Client: The target is a helix-turn-helix transcriptional regulator from Alteromonas: MQSLSHPPHPGQYFQDKYLFKGKATLTELASAMSISTTLALEFSHGLLDVDYPKAVALGRYTKTSPTFWLALQREYDEHIADFIKQVESFRPEEVVQLHNVA

The starting nanobody, numbered sequentially along its chain: QVQLVESGGGLVQAGDSLRLSCAASGRALGQGVMGWFRQALGKEREFVAVITYRIGRTYYTDSVKGRFTISRDNAKNTVYLQMNSLKPEDTAVYYCARLRPYDFGRLMGPSGYAYWGQGTQVTVSS

Predicted complex (target, then binder):
């Protein structure tokens, strides 16, 4: 998994802080969020975004506030948008360099 | 399993317009960062455009700026590519894709994308 130099997606955060730490399972997450285990896996990979109902469910399950999960989602979205804005300001040579860093 | 499904391709004349659509089949999954790529016969898949779905920030490869517009429908979890003033050089299979959540630096490369559609052919005759 790539080292993070940016705010994680909420699902990546959950994977790193709960799943990999043994504090949760995919089955428990799916039950807590009232979703299938397939969608819980997608969430843990950052492929299912957090809306208000999901934030409430996550907060209840993890003993955190729903606003924590919504803020993670917002910070991730804003970081990507800001990265893309930076890409627009570079010359084509510089854009290739930004692309190759990942 | 989720697949992205492109539609709207076809055969058109130079100067015409087409609108491509990209929707997730069955479930709404790729709302993060969505992109369009294209692959002409005998060439590598190349970046066309990208949108951050929630915020609507866009970026385009130089050859399509001013002619193509990427957009999304918040209600339908669908991404569009409006292609105006089409040229024979735009002939390709067009693919939509969803960026891996932490692969921002690979935004313009196909290796950064997790899900891909099957593609839709666009052919522009002179």
């Amino acid at each position: 998994m790539q080292s993070l130099s940016h705010p994680p997606h909420p699902g990546q955060y959950f994977q790193d802080k709960y799943l990999f730490k043994g504090k949760a399972t995919l089955t428990e997450l799916a039950s807590a969020m009232s979703i299938s285990t397939t969608l819980a896996l997608e969430f843990s990979h950052g492929l299912l975004d957090v809306d208000y109902p999901k934030a409430v469910a996550l907060g209840r399950y993890t003993k955190t506030s729903p606003t924590f999960w919504l803020a993670l989602q917002r910070e991730y979205d804003e970081h990507i948008a800001d990265f893309i804005k930076q890409v627009e300001s570079f010359r084509p040579e510089e854009v290739v360099q930004l692309h190759n860093v990942a | 399993q989720v697949q992205l499904v492109e539609s709207g391709g076809g055969l058109v004349q130079a100067g015409d317009s087409l609108r491509l659509s990209c929707a997730a089949s069955g479930r709404a999954l790729g709302q993060g960062v969505m992109g369009w790529f294209r692959q002409a016969l005998g060439k590598e898949r190349e970046f066309v455009a990208v949108i951050t779905y929630r915020i609507g920030r866009t970026y385009y490869t130089d050859s399509v700026k001013g002619r193509f517009t990427i957009s999304r429908d918040n209600a339908k979890n669908t991404v569009y590519l409006q292609m105006n003033s089409l040229k024979p050089e735009d002939t390709a299979v067009y693919y939509c894709a969803r960026l891996r959540p932490y692969d921002f630096g690979r935004l313009m490369g196909p290796s950064g994308y997790a899900y891909w559609g099957q593609g839709t052919q666009v052919t522009v005759s002179s």

Consultant: All structures and binding changes here are computed predictions, not measurements.

Client: In the first trial, will the target be bound less tightly after the binder substitutions Pro101Glu and Phe104Glu?

Consultant: Yes, far less tightly, the prediction says. In the binder's CDR3 loop, Pro101 rests on target Gly46 and Leu47, and Phe104 on target Tyr76, His79, Ile80 and Phe83. The variant has no reliable pose, plausibly because charges suit these largely nonpolar surfaces poorly.

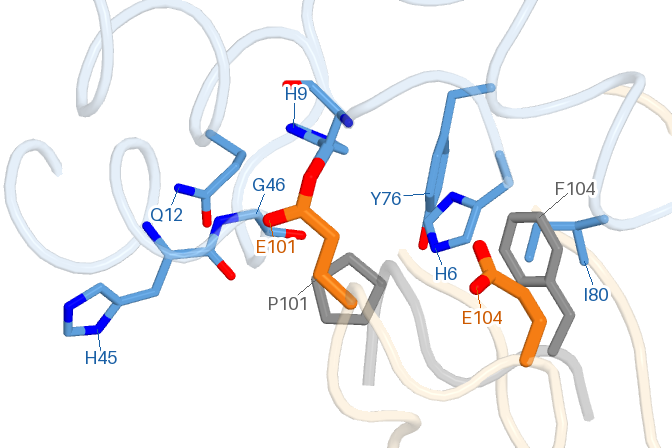
Phe104Glu and Pro101Glu near target Gly46, Tyr76 and Ile80, with old side chains gray, new ones orange and target residues blue. Here and below, any dashes link polar atoms that lie close in one sampled model; the discussion ignores those that don't recur across predictions.

Client: Compare Thr52Val plus Leu107Ile with the baseline, our best design so far. Which binds more tightly?

Consultant: The baseline is predicted to. Thr52 in CDR2 touches target Ile80 and Ala81, and Leu107 touches target Ile84. Both substitutions preserve size, yet placement becomes uncertain, so shape or the threonine hydroxyl may matter.

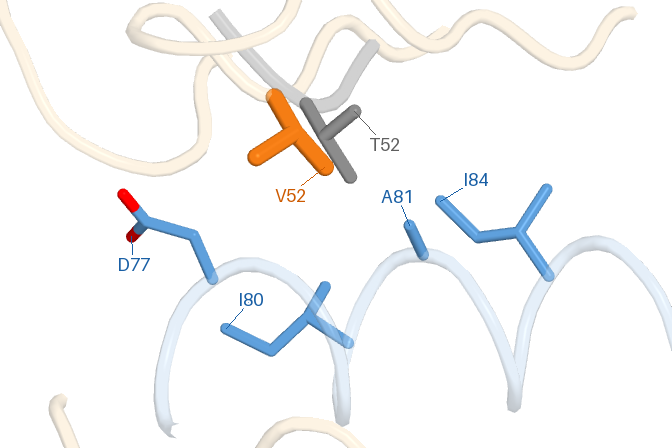
Thr52Val beside target Ile80 and Ala81.

Client: Would Ile55Asn, Tyr102Gly and Phe104Trp disrupt binding?

Consultant: Yes, predicted binding is severely disrupted. Ile55 lies against target Asp77, Glu78 and Ala81, Tyr102 against target Gln12, and Phe104 on its aromatic patch. With three changes and no dependable pose, I cannot assign blame.

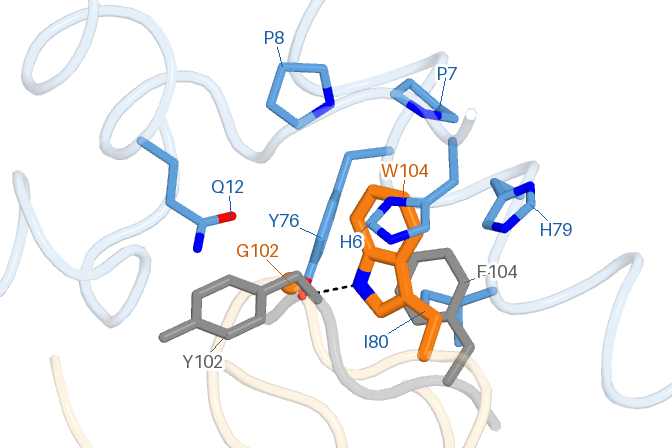
Phe104Trp and Tyr102Gly near target Gln12, Tyr76 and His79.

Client: Do Tyr102Leu and Arg106Gly disrupt association with the target?

Consultant: No, modelled association is essentially unaffected. Leucine keeps the contact with target Gln12 and adds His6, while Arg106 only grazes target His99, so glycine gives up little. The baseline stays.

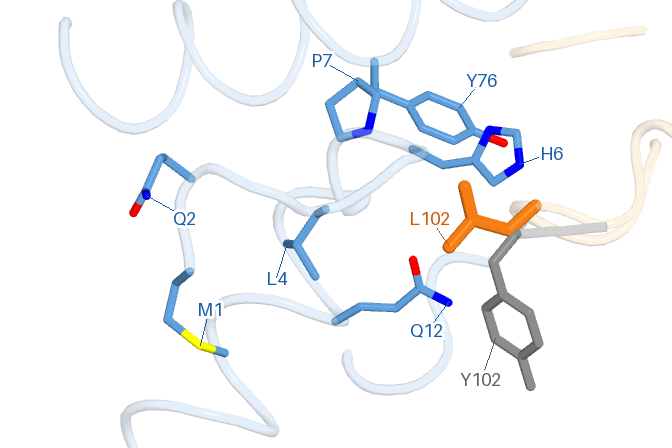
Tyr102Leu beside target His6 and Gln12.

Client: Should Ile55Phe with Tyr115Trp be considered a downgrade?

Consultant: Yes, a large predicted downgrade, with no trustworthy pose. Ile55 fits against the target helix around Ala81, while Tyr115 hydrogen-bonds to target Glu42 and touches Leu47. Either bulkier replacement might crowd its site.

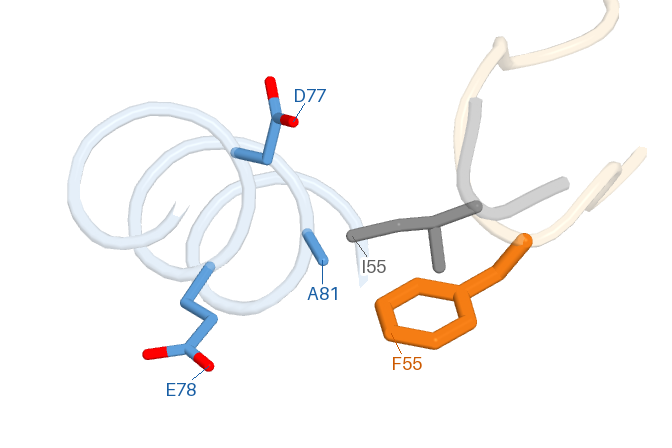
Ile55Phe beside target Asp77, Glu78 and Ala81.

Client: Can I order Gly32Lys with Tyr59Ile without worrying about losing binding?

Consultant: No, expect a steep drop. Gly32 in CDR1 brushes target Asp49, and Tyr59 in CDR2 covers target Val87 and Glu88. Lysine could in principle pair with that aspartate, but no convincing complex emerges. Perhaps there is no room for it.

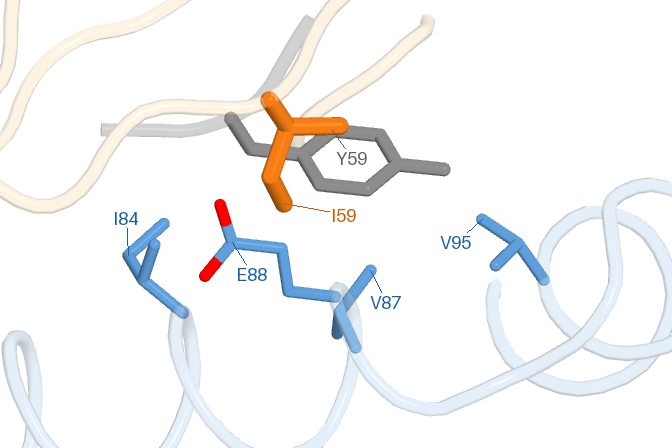
Tyr59Ile near target Val87 and Glu88.

Client: Will the target be bound less tightly after Thr52Ile and Arg54Val?

Consultant: Yes, much less tightly in the model, which finds no firm pose. Arg54 forms salt bridges with target Asp49 and Asp77, and valine can make neither. That is a likely cost, though isoleucine also adds bulk beside target Ile80.

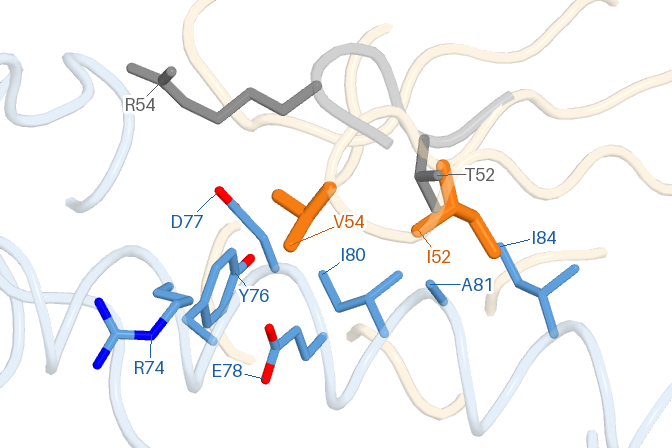
Arg54Val and Thr52Ile near target Asp77 and Ile80, with the variant laid onto the earlier pose.

Client: Which binds more tightly, the baseline or a variant with Asp103Gly, Phe104Leu and Leu107Asp?

Consultant: The baseline, by a wide predicted margin. Asp103 has no lasting target contact, but the other substitutions remove an aromatic ring and put a charge where leucine meets target Ile84. Either could explain why the pose becomes unreliable.

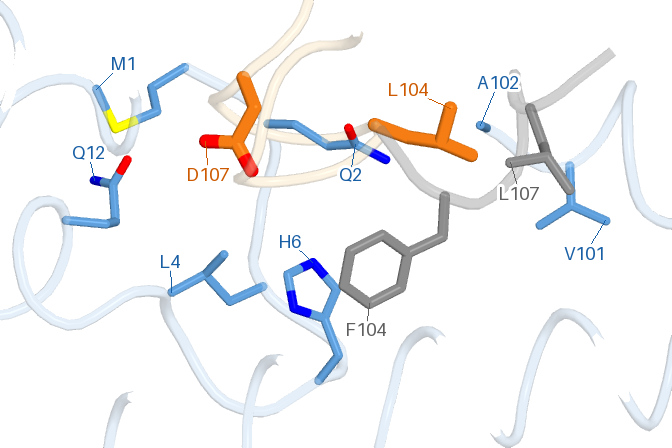
Phe104Leu and Leu107Asp, with target Leu4, His6 and Gln12 drawn and the variant laid onto the earlier pose.

Client: Would Thr52Trp and Leu107Trp disrupt binding?

Consultant: Yes, heavily, according to the prediction, and the binder has no clear placement. The original residues sit against target Ile80, Ala81 and Ile84, where two large rings may not fit.

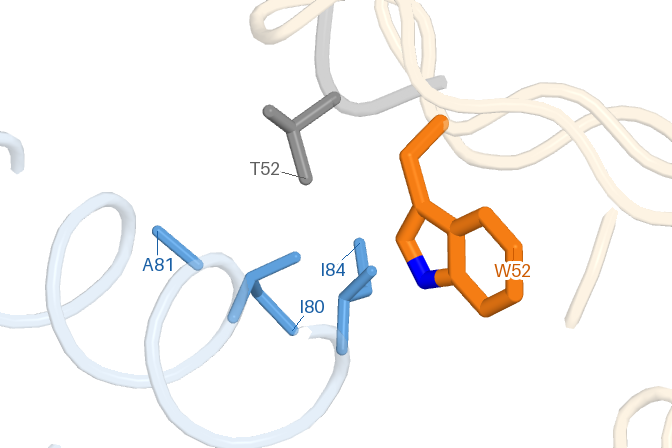
Thr52Trp beside target Ile80, Ala81 and Ile84.

Client: Do Arg98Trp and Arg106Asp disrupt association?

Consultant: Yes, computed association suffers greatly, leaving no credible pose. Arg98 in CDR3 bridges to target Asp49, hydrogen-bonds to the Gly46 backbone and leans on Leu47. Since position 106 tolerates glycine, I suspect the loss of Arg98, although the new aspartate could contribute.

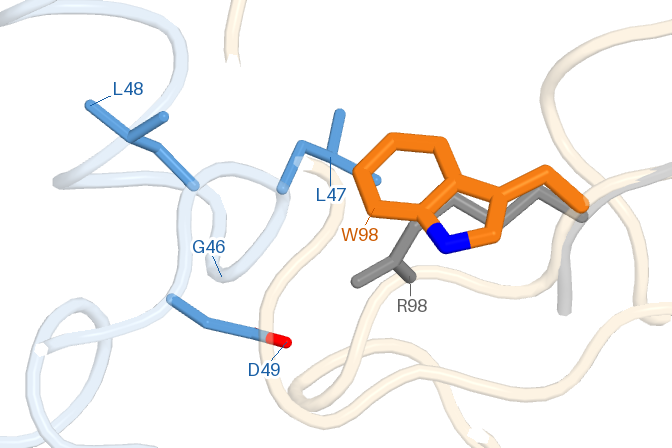
Arg98Trp near target Gly46, Leu47 and Asp49, with the variant laid onto the earlier pose.

Client: Is Arg54Ala with Tyr102Glu a downgrade?

Consultant: Yes, a major one by prediction, with the pose unresolved. Alanine cannot reach target Asp49 or Asp77, and glutamate replaces the ring against target Gln12. Both variants lacking Arg54 fare badly, suggesting its charge matters, but neither isolates it.

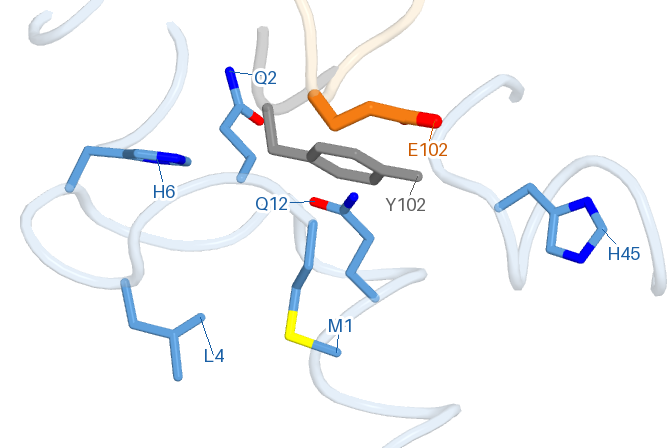
Tyr102Glu near target His6 and Gln12.

Client: Can I order Tyr59Leu, Phe104Tyr and Gly105Thr without risking binding?

Consultant: Yes, predicted binding improves. Leu59 still touches target Val87 and Glu88. Tyr104 trades target Tyr76 for His6, keeps its other neighbours and gains a hydrogen bond to His79. Thr105 settles on target Phe83, as does binder Leu107. Fuller coverage of this helix may explain the gain, and all three substitutions enter the baseline.

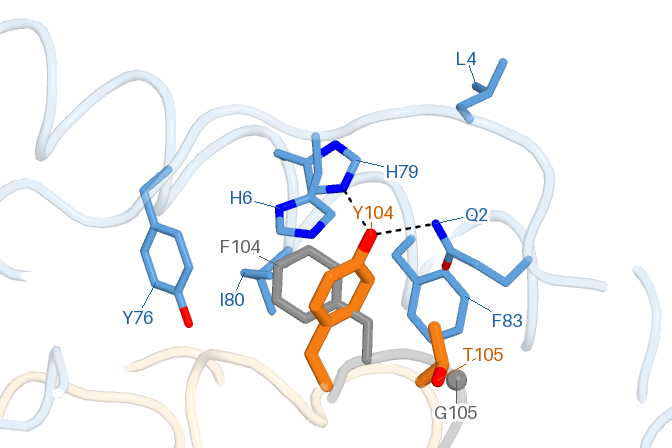
Phe104Tyr and Gly105Thr near target His6, His79 and Phe83.

Client: Will the target be bound less tightly after Tyr104Trp and Tyr115Met?

Consultant: No, it is predicted to be bound far more tightly. Trp104 gives up the hydrogen bond but spans target His6, Tyr76, His79, Ile80 and Phe83. Met115 loses the bond to target Glu42 and only skims Leu47. The broader ring is a plausible cause, though not an isolated one, and its earlier poor showing may reflect the accompanying substitutions. Both changes carry forward.

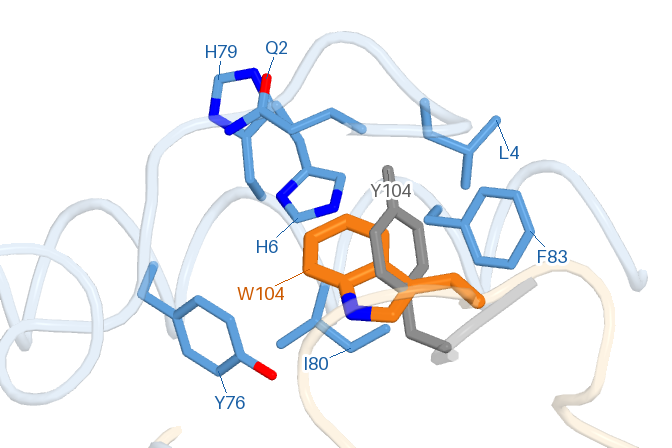
Tyr104Trp among target His6, Tyr76, His79, Ile80 and Phe83.

Client: Compare Arg106Gln plus Gly109Trp with this baseline. Which binds more tightly?

Consultant: The variant, in the prediction. Neither old residue holds a steady contact. Gln106 now hydrogen-bonds to the backbone of target Leu98 and Asn100, while Trp109 lies on target Val95, Leu98 and His99, hydrogen-bonding to the last. This grip near the target's C-terminus seems to outweigh lost contacts with target Arg91. Both substitutions are kept.

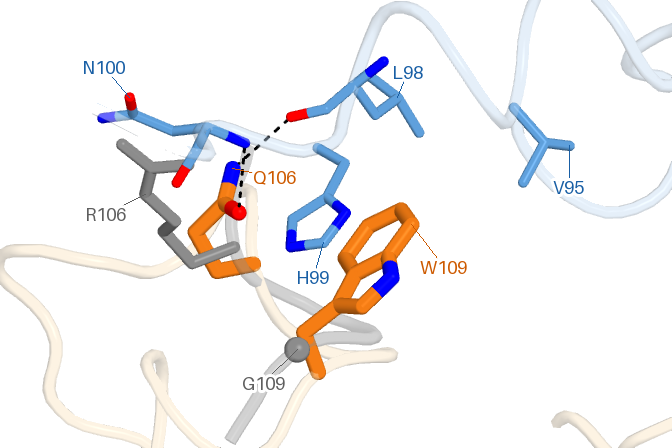
Arg106Gln and Gly109Trp beside target Val95, Leu98, His99 and Asn100.

Client: Would Arg57Trp and Arg98Leu disrupt binding?

Consultant: Yes, modelled binding falls sharply, and the binder docks differently. Arg57 in CDR2 lies along target Ala81, Ile84 and Lys85, whereas Trp57 meets target Val87, Glu88, Pro92 and Val95. Leu98 on the binder makes no lasting contact, forfeiting the salt bridge to target Asp49. Both arginines may help set the orientation.

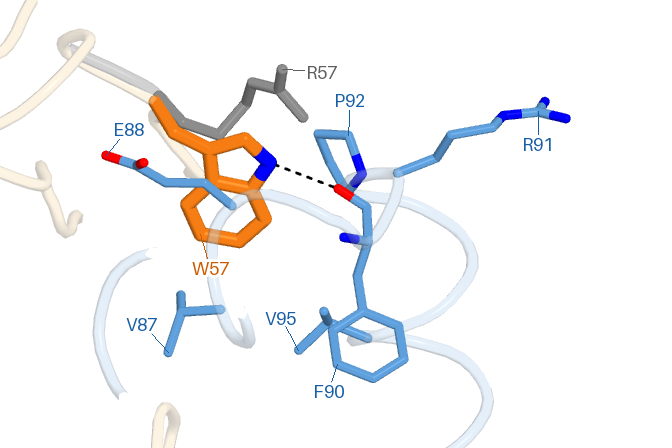
Arg57Trp near target Val87, Glu88, Pro92 and Val95, with the old binder laid onto the new pose.

Client: Do Gly30Asn and Arg57Lys disrupt association?

Consultant: No, predicted association is about the same. Position 30 loses only a glancing contact with target Asp49. Lys57 keeps the packing and exchanges a hydrogen bond to the target Ala81 backbone for a salt bridge with Glu88, apparently an even trade. Neither is adopted.

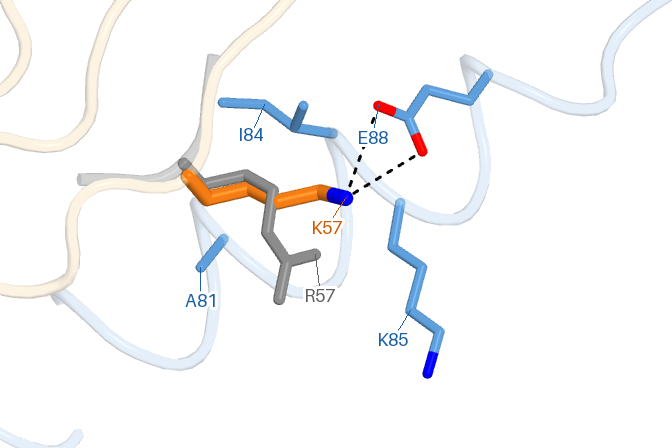
Arg57Lys beside target Ala81, Ile84, Lys85 and Glu88.

Client: Should I consider Asp103Thr with Leu107Trp a downgrade?

Consultant: Yes, a large computed downgrade. Trp107 adds target Val87 and Val95 to leucine's Phe83 and Ile84, and position 103 still makes no steady contact. However, binder Gln106 loses both hydrogen bonds to the target backbone. The loop may be shifting at a cost that the extra packing cannot repay.

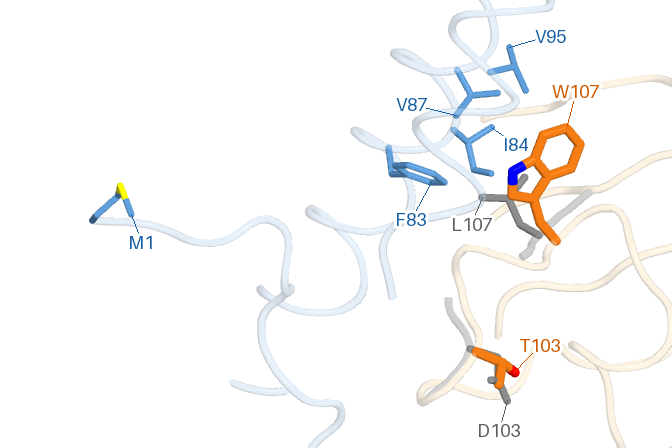
Leu107Trp and Asp103Thr, with target Phe83, Ile84, Val87 and Val95 drawn.

Client: Can I safely order Arg57Lys, Tyr102Ile and Asp103Glu?

Consultant: No, binding is expected to drop. Lys57 again pairs with target Glu88, but Ile102 hardly reaches target Gln12 and lacks the hydrogen bond Tyr102 now makes to target Gln15. Glu103 has no steady partner, yet Gln106 again loses its backbone bonds, hinting that Asp103 helps shape the loop.

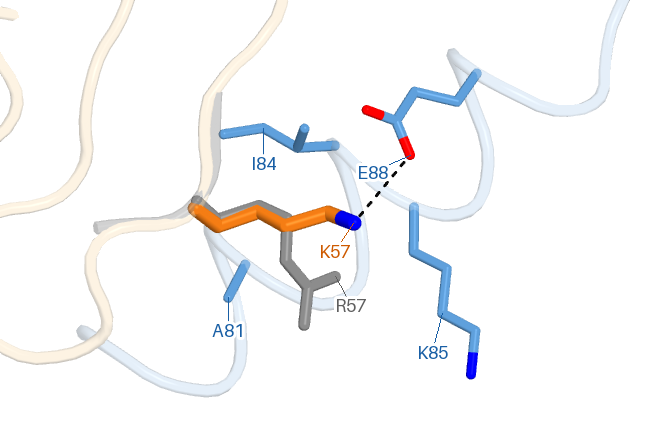
Arg57Lys near target Lys85 and Glu88.

Client: Will the target be bound less tightly after Ile55Gly and Gln106Asn?

Consultant: Yes, far less tightly by prediction, with no reliable pose. Glycine removes the side chain against target Asp77, Glu78 and Ala81, and asparagine may be too short to reach the backbone of target Leu98 and Asn100.

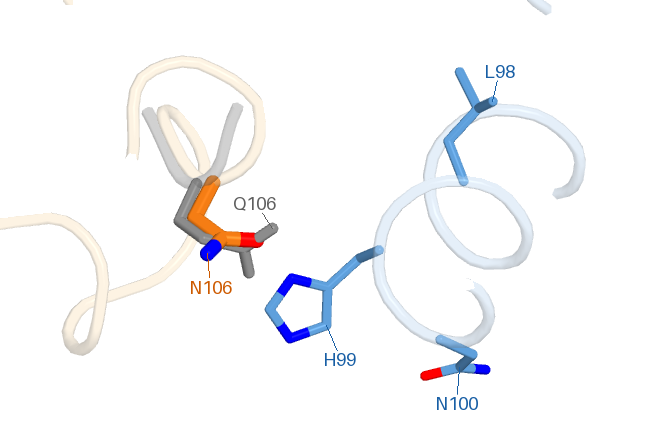
Gln106Asn near target Leu98, His99 and Asn100.

Client: Which design is best overall?

Consultant: The one carrying Tyr59Leu, Phe104Trp, Gly105Thr, Arg106Gln, Gly109Trp and Tyr115Met. It has a confidently modelled interface and is predicted to bind far better than the start: QVQLVESGGGLVQAGDSLRLSCAASGRALGQGVMGWFRQALGKEREFVAVITYRIGRTLYTDSVKGRFTISRDNAKNTVYLQMNSLKPEDTAVYYCARLRPYDWTQLMWPSGYAMWGQGTQVTVSS

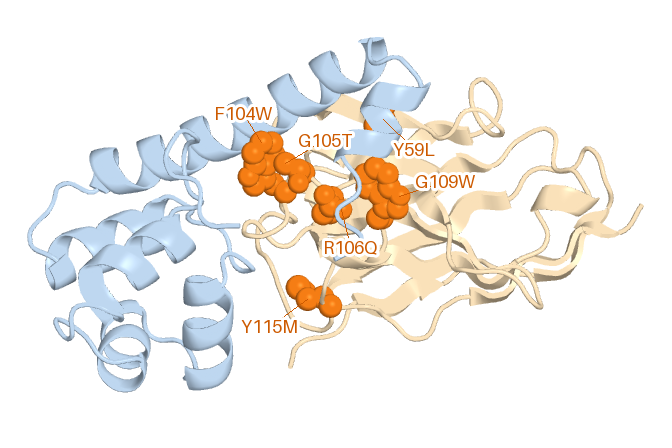
The final complex, with the target pale blue, the binder pale orange and side chains that differ from the start as orange spheres.

Client: What does this target want from a binder?

Consultant: The predictions favor nonpolar coverage of the target helix from Tyr76 to Val87, using a broad aromatic at binder position 104, threonine at 52 and 105, isoleucine at 55 and leucine at 107. They favor binder Arg54 and Arg98 facing the target's acidic Asp49, with Arg54 also reaching Asp77, and a long basic side chain at 57. Binder Gln106 and Trp109 extend the interface to the target's C-terminal stretch.

Since the substitutions come in groups, individual preferences remain inferences. The predictions argue against acidic residues at binder positions 101, 104 and 107, extra bulk at 52, 55 and 107, and losing Arg54 or Arg98. They also suggest leaving binder Asp103 alone, even though it makes no steady contact with the target.